The binder covered a largely helical face of an ImmA/IrrE family metallo-endopeptidase from the Bacillus subtilis group, where hydrophobic side chains lay beside a polar loop. Every structure and binding effect described here was a computational prediction, not a measurement.

Target sequence: MYEICEQLNIIITKNNLGQAEGLLQHLKEEKRYIIHTNENLTHQTFIVAHELGHYFLHKNLNTFKMANCSVVLKDKLEHQANIFASELLLPDKLLKEHLFEIQNLTINQLASFFNLPTHVIQHKHSQLKI

Starting minibinder, 79 residues: HLSPAEKKEIYSLLAQASAALIRNGQDDIPFDIDGESPAIISARKNYFERLKKLVRGGASDEAKRKAFEDFFNEFMALQ

In silico complex, binder last:
Amino acid sequence: MYEICEQLNIIITKNNLGQAEGLLQHLKEEKRYIIHTNENLTHQTFIVAHELGHYFLHKNLNTFKMANCSVVLKDKLEHQANIFASELLLPDKLLKEHLFEIQNLTINQLASFFNLPTHVIQHKHSQLKI
Amino acid sequence: HLSPAEKKEIYSLLAQASAALIRNGQDDIPFDIDGESPAIISARKNYFERLKKLVRGGASDEAKRKAFEDFFNEFMALQ
Repeated sequence: MYEICEQLNIIITKNNLGQAEGLLQHLKEEKRYIIHTNENLTHQTFIVAHELGHYFLHKNLNTFKMANCSVVLKDKLEHQANIFASELLLPDKLLKEHLFEIQNLTINQLASFFNLPTHVIQHKHSQLKI
Repeated sequence: HLSPAEKKEIYSLLAQASAALIRNGQDDIPFDIDGESPAIISARKNYFERLKKLVRGGASDEAKRKAFEDFFNEFMALQ
């Protein structure tokens, strides 16, 4: 995932973002992007993947513009970024590679095993339809 | 710098993340996003239309990866 950001010339940095989890910033003059993550949150990799989702799906819609959207539109855009990030960080191939280690784990244990938020695990669990 | 094999793997991962939006009924990306160029909007729309056909047609992972690579090259050229 961080290799993807390197290929895209995207800088990743940690900051105190107050209540915000992450921010996608465009440096127009340098033709480059910065993903800011809130240093106070544990799931840093998911925050980066989520903002990368916004980069590909909603390019000119940063956190500030998101705050000015209707609640319905904002929820839709965030849900799309969450699905994108969840599948990017937990592809089916990775689940298959660890099948014997994970097959009897609870959702919370899976979240700890992969170091991902529980909603990512819930998304993948509903998709696998076991 | 990434090798051709590493780029191919990355494009495959990004294609699968995009395909997941289709499988979840979440491929209704707002194509008229404020401040985005018409060319980028068109490129993204065309990519998702192509990818939707590939997913529904049971296309190979390589076909989906190639679709993303084509979109990515267009996307980067338009920036």

The binder's first helix lay across the target's Ile4, Phe56, Ile83, Phe84 and Leu88. A long binder loop then ran past the target's Gln80, Lys76 and Asn60, while two more helices met its Tyr55, Phe56 and Leu57. Each variant was made by substituting binder residues in the template, the best design up to that point.

For aspartate 28 to glutamate with phenylalanine 48 to isoleucine, the predicted verdict was strongly detrimental. The longer acid kept the salt bridge to the target's Lys76 but lost the backbone hydrogen bond to its Gln80. In the binder's second helix, Ile48 no longer reached the target's Leu57. Either loss could have mattered.

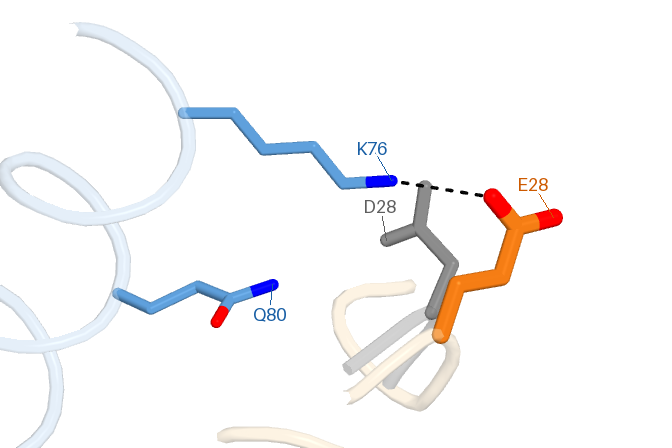
Aspartate 28 to glutamate near Lys76 and Gln80, with the old side chain gray, the new one orange and target residues blue. The close-ups each come from a single predicted structure, whose polar contacts are dashed; a bond that most other predictions lack is treated as absent in the text.

The variant combining glutamine 26 to leucine, aspartate 34 to leucine, glycine 35 to histidine and glutamate 36 to leucine looked like a far worse binder in the model. Leu26 preserved its predecessor's contacts, and Leu34 gained the target's His58 and Leu61. However, position 35 lost its backbone hydrogen bond to the target's Asn60, and position 36 left its Lys59. Stripping two acids from beside that lysine may have been costly.

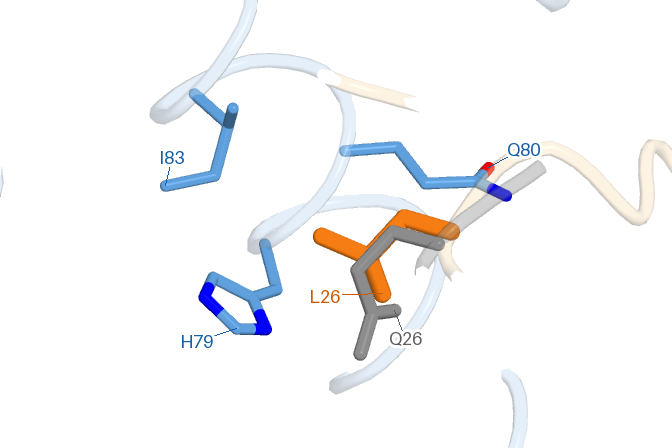
Glutamine 26 to leucine beside the target's His79, Gln80 and Ile83.

Benchmarked against the template, glutamine 79 to tryptophan ranked far lower for predicted binding. The binder's last residue had hydrogen-bonded to the target's Tyr55 and Lys59. The indole rested against both and reached the target's Tyr33, but this packing apparently could not replace the polar bonds.

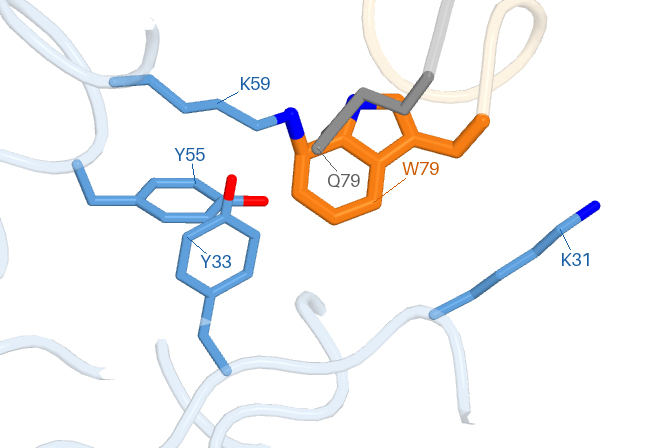
Glutamine 79 to tryptophan among the target's Tyr33, Tyr55 and Lys59.

Introduced into the binder's loop, isoleucine 29 to phenylalanine was a computed setback. Isoleucine had sat against the target's Leu57, whereas the ring turned to its Gln80, exchanging a hydrophobic partner for a polar one.

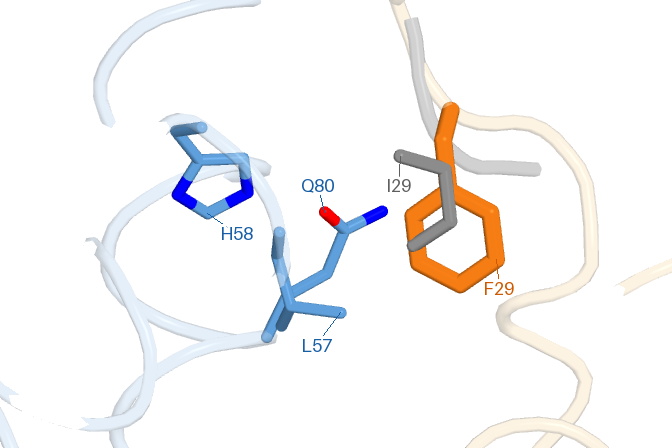
Isoleucine 29 to phenylalanine near the target's Leu57 and Gln80.

Together, isoleucine 10 to methionine, aspartate 28 to tryptophan, glutamate 36 to tyrosine and arginine 44 to tryptophan left a far weaker predicted binder. Met10 traded the target's Glu3 for Gln7, and Tyr36 kept its neighbours. Trp28 moved to the target's Leu57, forfeiting the salt bridge, while Trp44 lost arginine's hydrogen bonds to the backbone of the target's Phe56 and Leu57. These polar losses were plausible causes.

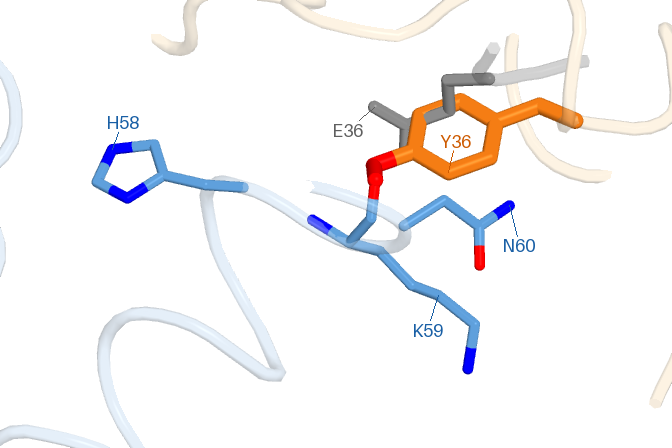
Glutamate 36 to tyrosine beside the target's Lys59 and Asn60.

Aspartate 28 to serine was expected to render the binder far less potent. Serine still hydrogen-bonded to the target's Lys76, but the charge pairing and the backbone bond to its Gln80 were gone. Made alone, this substitution singled out the aspartate as important.

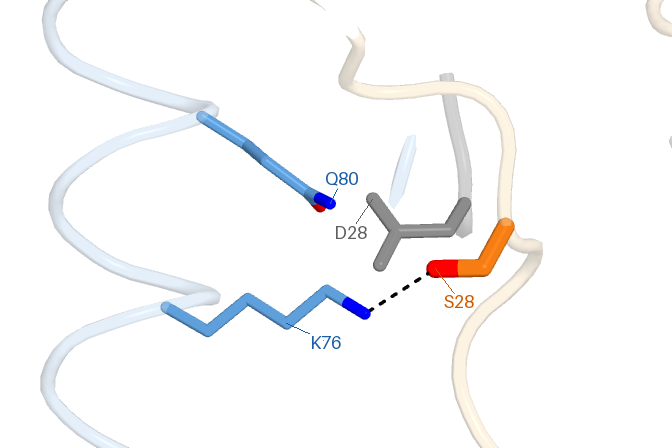
Aspartate 28 to serine near the target's Lys76 and Gln80.

The computed verdict on asparagine 24 to phenylalanine was strongly detrimental. At the end of the binder's first helix, the ring touched the target's Ile83, His123 and Gln127 but could not keep the hydrogen bond to Gln127. The binder shifted and lost contacts along that helix, suggesting that the ring fitted poorly.

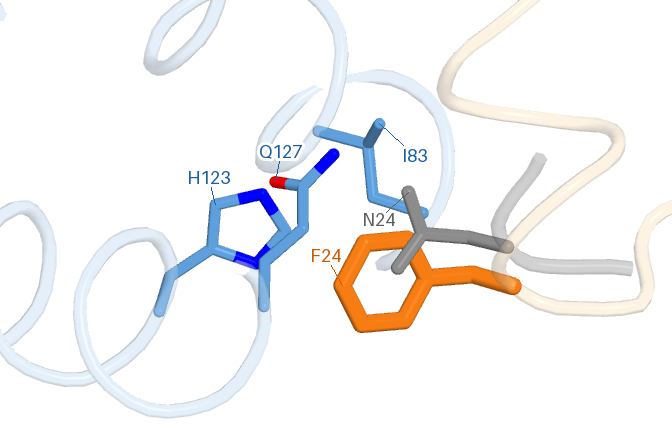
Asparagine 24 to phenylalanine among the target's Ile83, His123 and Gln127.

The alanine 17 to serine variant looked neither better nor worse in the model. Alanine had nestled against the target's Phe84 and Leu88. Serine, similarly small, stayed against Phe84 and hydrogen-bonded to the backbone of both, perhaps offsetting the cost of burying a hydroxyl.

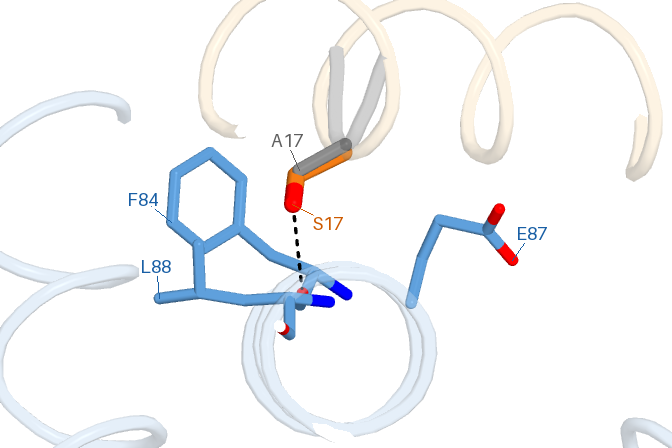
Alanine 17 to serine beside the target's Phe84 and Leu88.

Set against the template, glycine 35 to lysine ranked higher for predicted binding and became the new template. The contacts did not readily explain this: glycine's backbone bond to the target's Asn60 disappeared, and lysine found no lasting partner. Replacing a flexible glycine may have altered the loop's preferred shape.

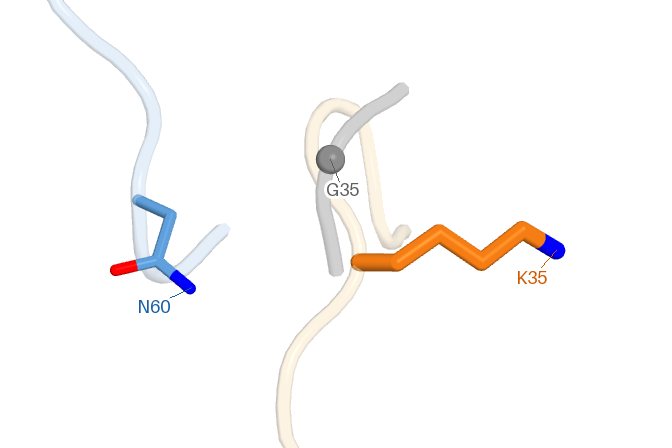
Glycine 35 to lysine near the target's Asn60.

In this new template, asparagine 24 to glutamine was a large predicted setback. The longer amide stayed against the target's Ile83 but moved its hydrogen bond from the target's Gln127 to His123. That modest exchange did not clearly account for so large a drop.

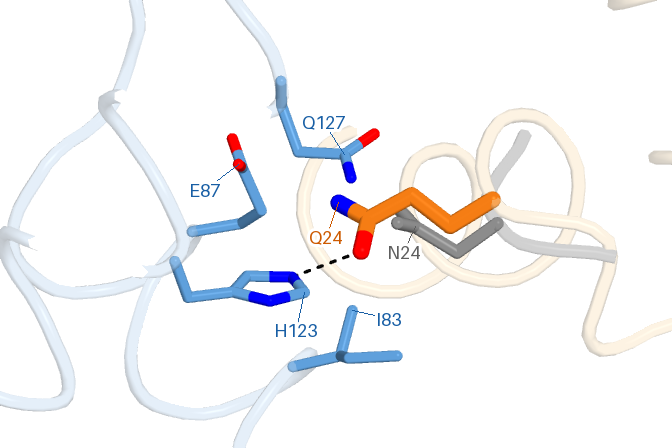
Asparagine 24 to glutamine near the target's Ile83, His123 and Gln127.

Arginine 23 to tryptophan, proline 30 to aspartate, phenylalanine 31 to tyrosine and phenylalanine 68 to isoleucine left the binder far weaker by prediction. In the template, Phe31 had lain against the target's Leu73 and Leu77, and Phe68 against its Phe56, while Arg23 and Pro30 only grazed the surface. The variant could not be placed reliably, so its contacts were unknown.

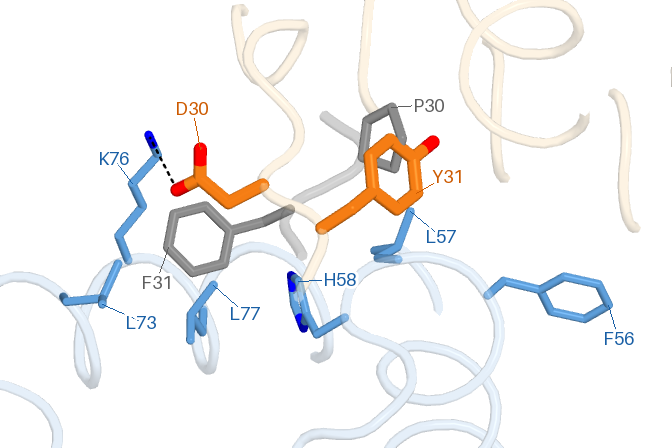
Phenylalanine 31 to tyrosine and proline 30 to aspartate near the target's Leu57, Leu73 and Leu77.

Arginine 23 to phenylalanine with glutamate 36 to arginine was expected to make the binder less potent. Position 23 made little contact either way. In the template, Glu36 had formed a salt bridge with the target's Lys59 and a hydrogen bond with its Asn60. Arginine lost both, making charge reversal the likelier culprit.

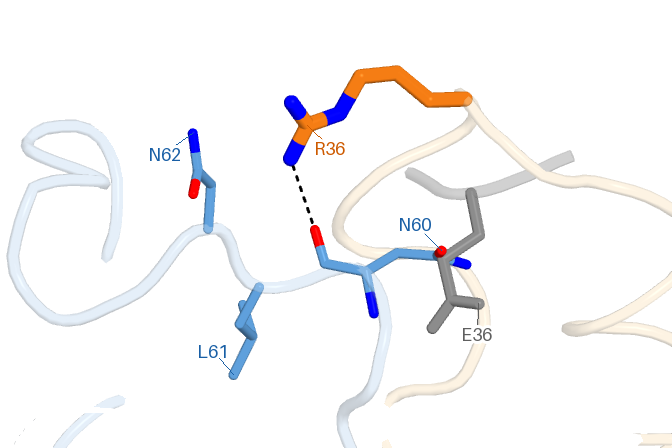
Glutamate 36 to arginine near the target's Asn60, with the old binder laid onto the new pose.

Leucine 13 to alanine with phenylalanine 48 to leucine was judged strongly detrimental to predicted binding. Both side chains shrank, and the binder lost its hold on the target's Pro91 and, at position 48, on Leu57. Leucine thus fell short as isoleucine had, although neither was tested alone.

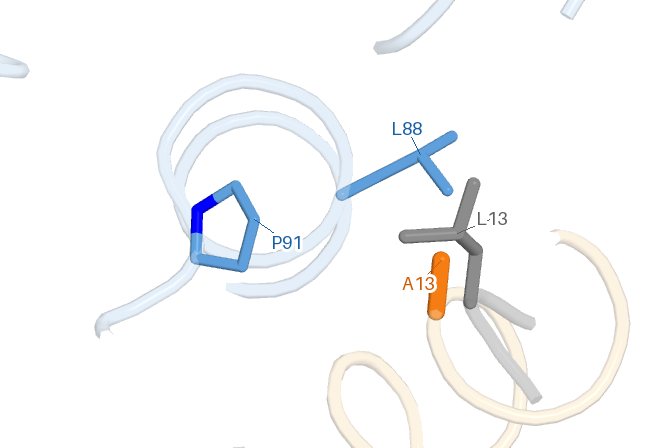
Leucine 13 to alanine near the target's Leu88 and Pro91.

The variant with leucine 14 to phenylalanine, glutamine 16 to lysine, arginine 23 to glutamine and arginine 44 to tyrosine looked far worse for modelled binding. Phe14 touched more of the target's hydrophobic patch, including Leu52, and positions 16 and 23 remained peripheral. Tyr44 kept the hydrogen bond to the backbone of the target's Phe56 but lost that to Leu57. This loss, or crowding by Phe14, may have been responsible.

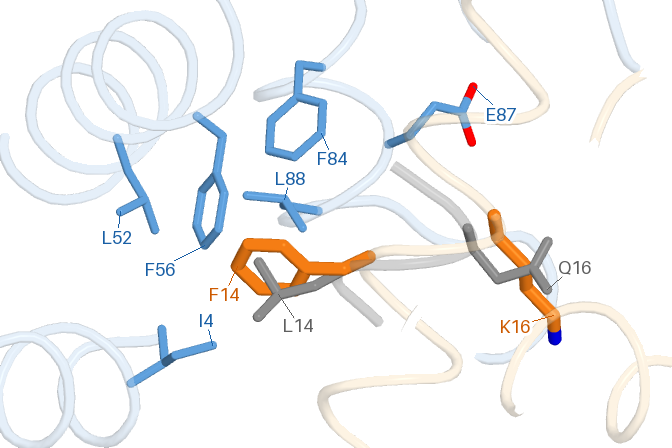
Leucine 14 to phenylalanine and glutamine 16 to lysine, with the target's Ile4, Leu52, Phe56, Phe84 and Leu88.

Compared with the template, asparagine 24 to glutamine, glutamine 26 to leucine, isoleucine 33 to leucine and glutamate 36 to aspartate together ranked higher for predicted binding, and all were carried forward. Gln24 now hydrogen-bonded to the target's Glu87, and Leu26 covered its His79 and Ile83. Leu33 stayed on the target's Leu61, while Asp36 preserved the bonds to its Lys59 and Asn60. No one substitution could be credited. Gln24 had fared badly alone and Leu26 in other company, so context evidently mattered.

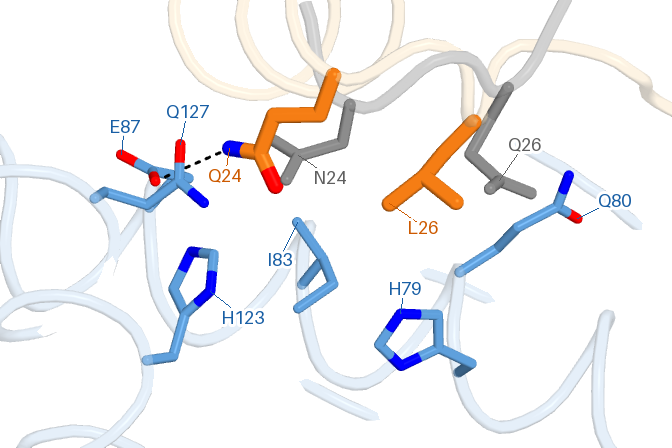
Glutamine 26 to leucine and asparagine 24 to glutamine near the target's His79, Ile83, Glu87 and Gln127.

Introduced next, aspartate 34 to serine with alanine 43 to leucine was a predicted improvement and gave the next template. Aspartate had merely leaned on the target's Lys59, whereas serine hydrogen-bonded to its backbone, and the binder's Leu33 gained a backbone bond to the target's Asn62. A better seated loop was a plausible cause, though Leu43, which stayed off the target, may have helped indirectly.

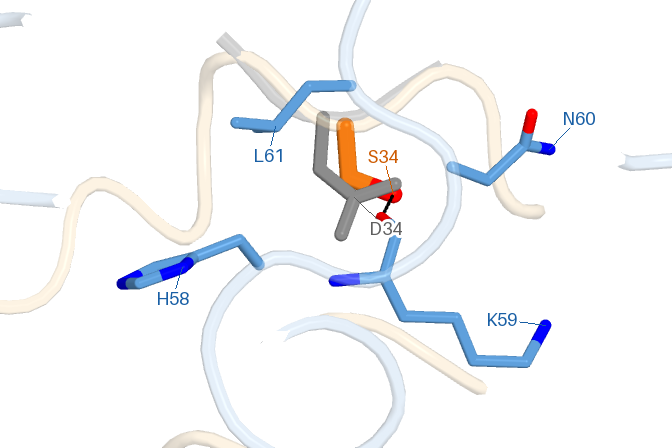
Aspartate 34 to serine beside the target's His58, Lys59 and Asn60.

Leucine 13 to alanine, leucine 14 to lysine, alanine 20 to glycine and phenylalanine 68 to glutamate left a weaker binder in the calculation. The pose shifted, with Ala13 leaving the target's Pro91, Lys14 its Ile4 and Leu88, Gly20 its Glu87, and Glu68 its Phe56. Putting two charges at a hydrophobic patch probably contributed.

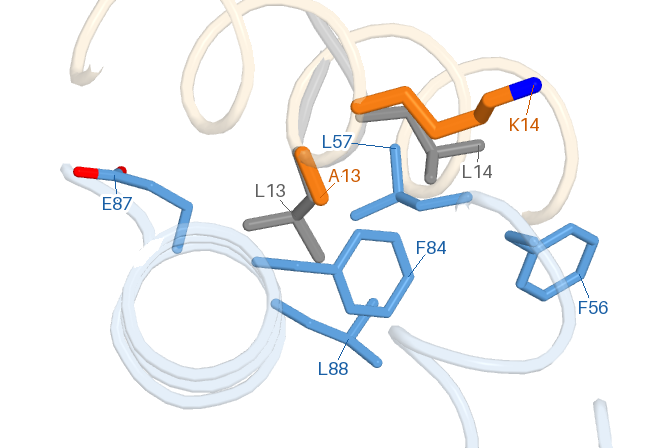
Leucine 14 to lysine and leucine 13 to alanine near the target's Phe56, Phe84 and Leu88, with the old binder laid onto the new pose.

Glutamate 6 to glutamine was expected to leave the binder about equally potent and was not kept. Neither side chain engaged the target consistently, which fitted the neutral result.

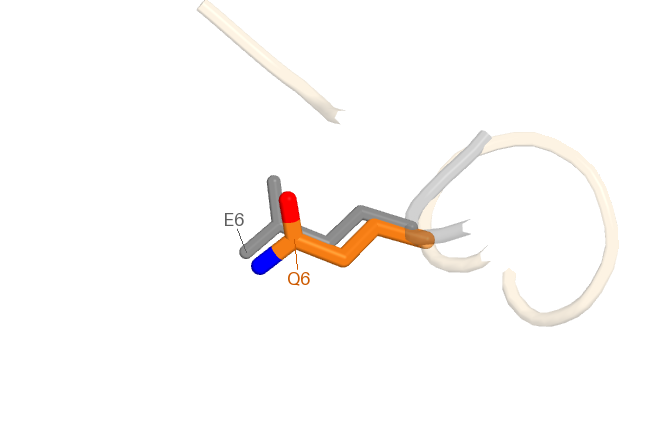
Glutamate 6 to glutamine, with no target residue close enough to draw.

The best design overall therefore carried Gln24, Leu26, Leu33, Ser34, Lys35, Asp36 and Leu43. It was predicted to bind far better than the starting design, with a confidently modelled interface in which Lys35 now lay along the target's Asn60, Leu61 and Asn62.

Final sequence: HLSPAEKKEIYSLLAQASAALIRQGLDDIPFDLSKDSPAIISLRKNYFERLKKLVRGGASDEAKRKAFEDFFNEFMALQ

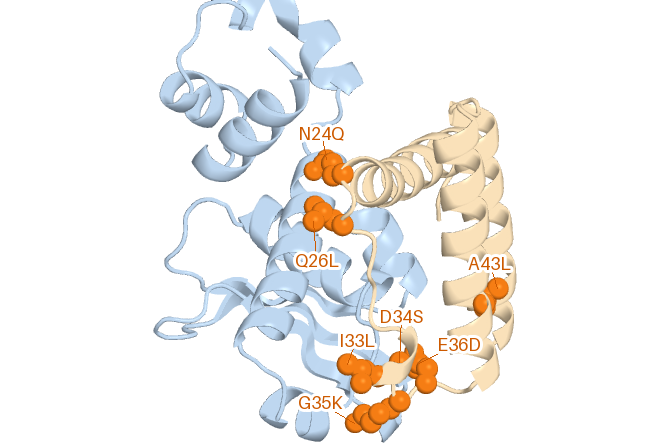
The final complex, with the target pale blue, the binder pale orange and the side chains that differ from the start as orange spheres.

For this target, the predictions favored a hydrophobic core built from the binder's Leu13, Leu14, Leu21, Ile29, Phe48 and Phe68, with a small side chain at 17. Around it, they favored precisely placed polar groups: Asp28 for the target's Lys76, an acid at 36 for its Lys59, and Arg44 for the backbone of its Phe56 and Leu57. Gains centred on the binder's loop, with lysine at 35 and, as parts of combinations, leucine at 26 and serine at 34. The predictions argued against aromatic rings at binder positions 24, 29 and 79, and against serine at 28. Less directly, since those substitutions came in groups, they discouraged shrinking or charging the core, replacing Arg44 and putting a positive charge at 36.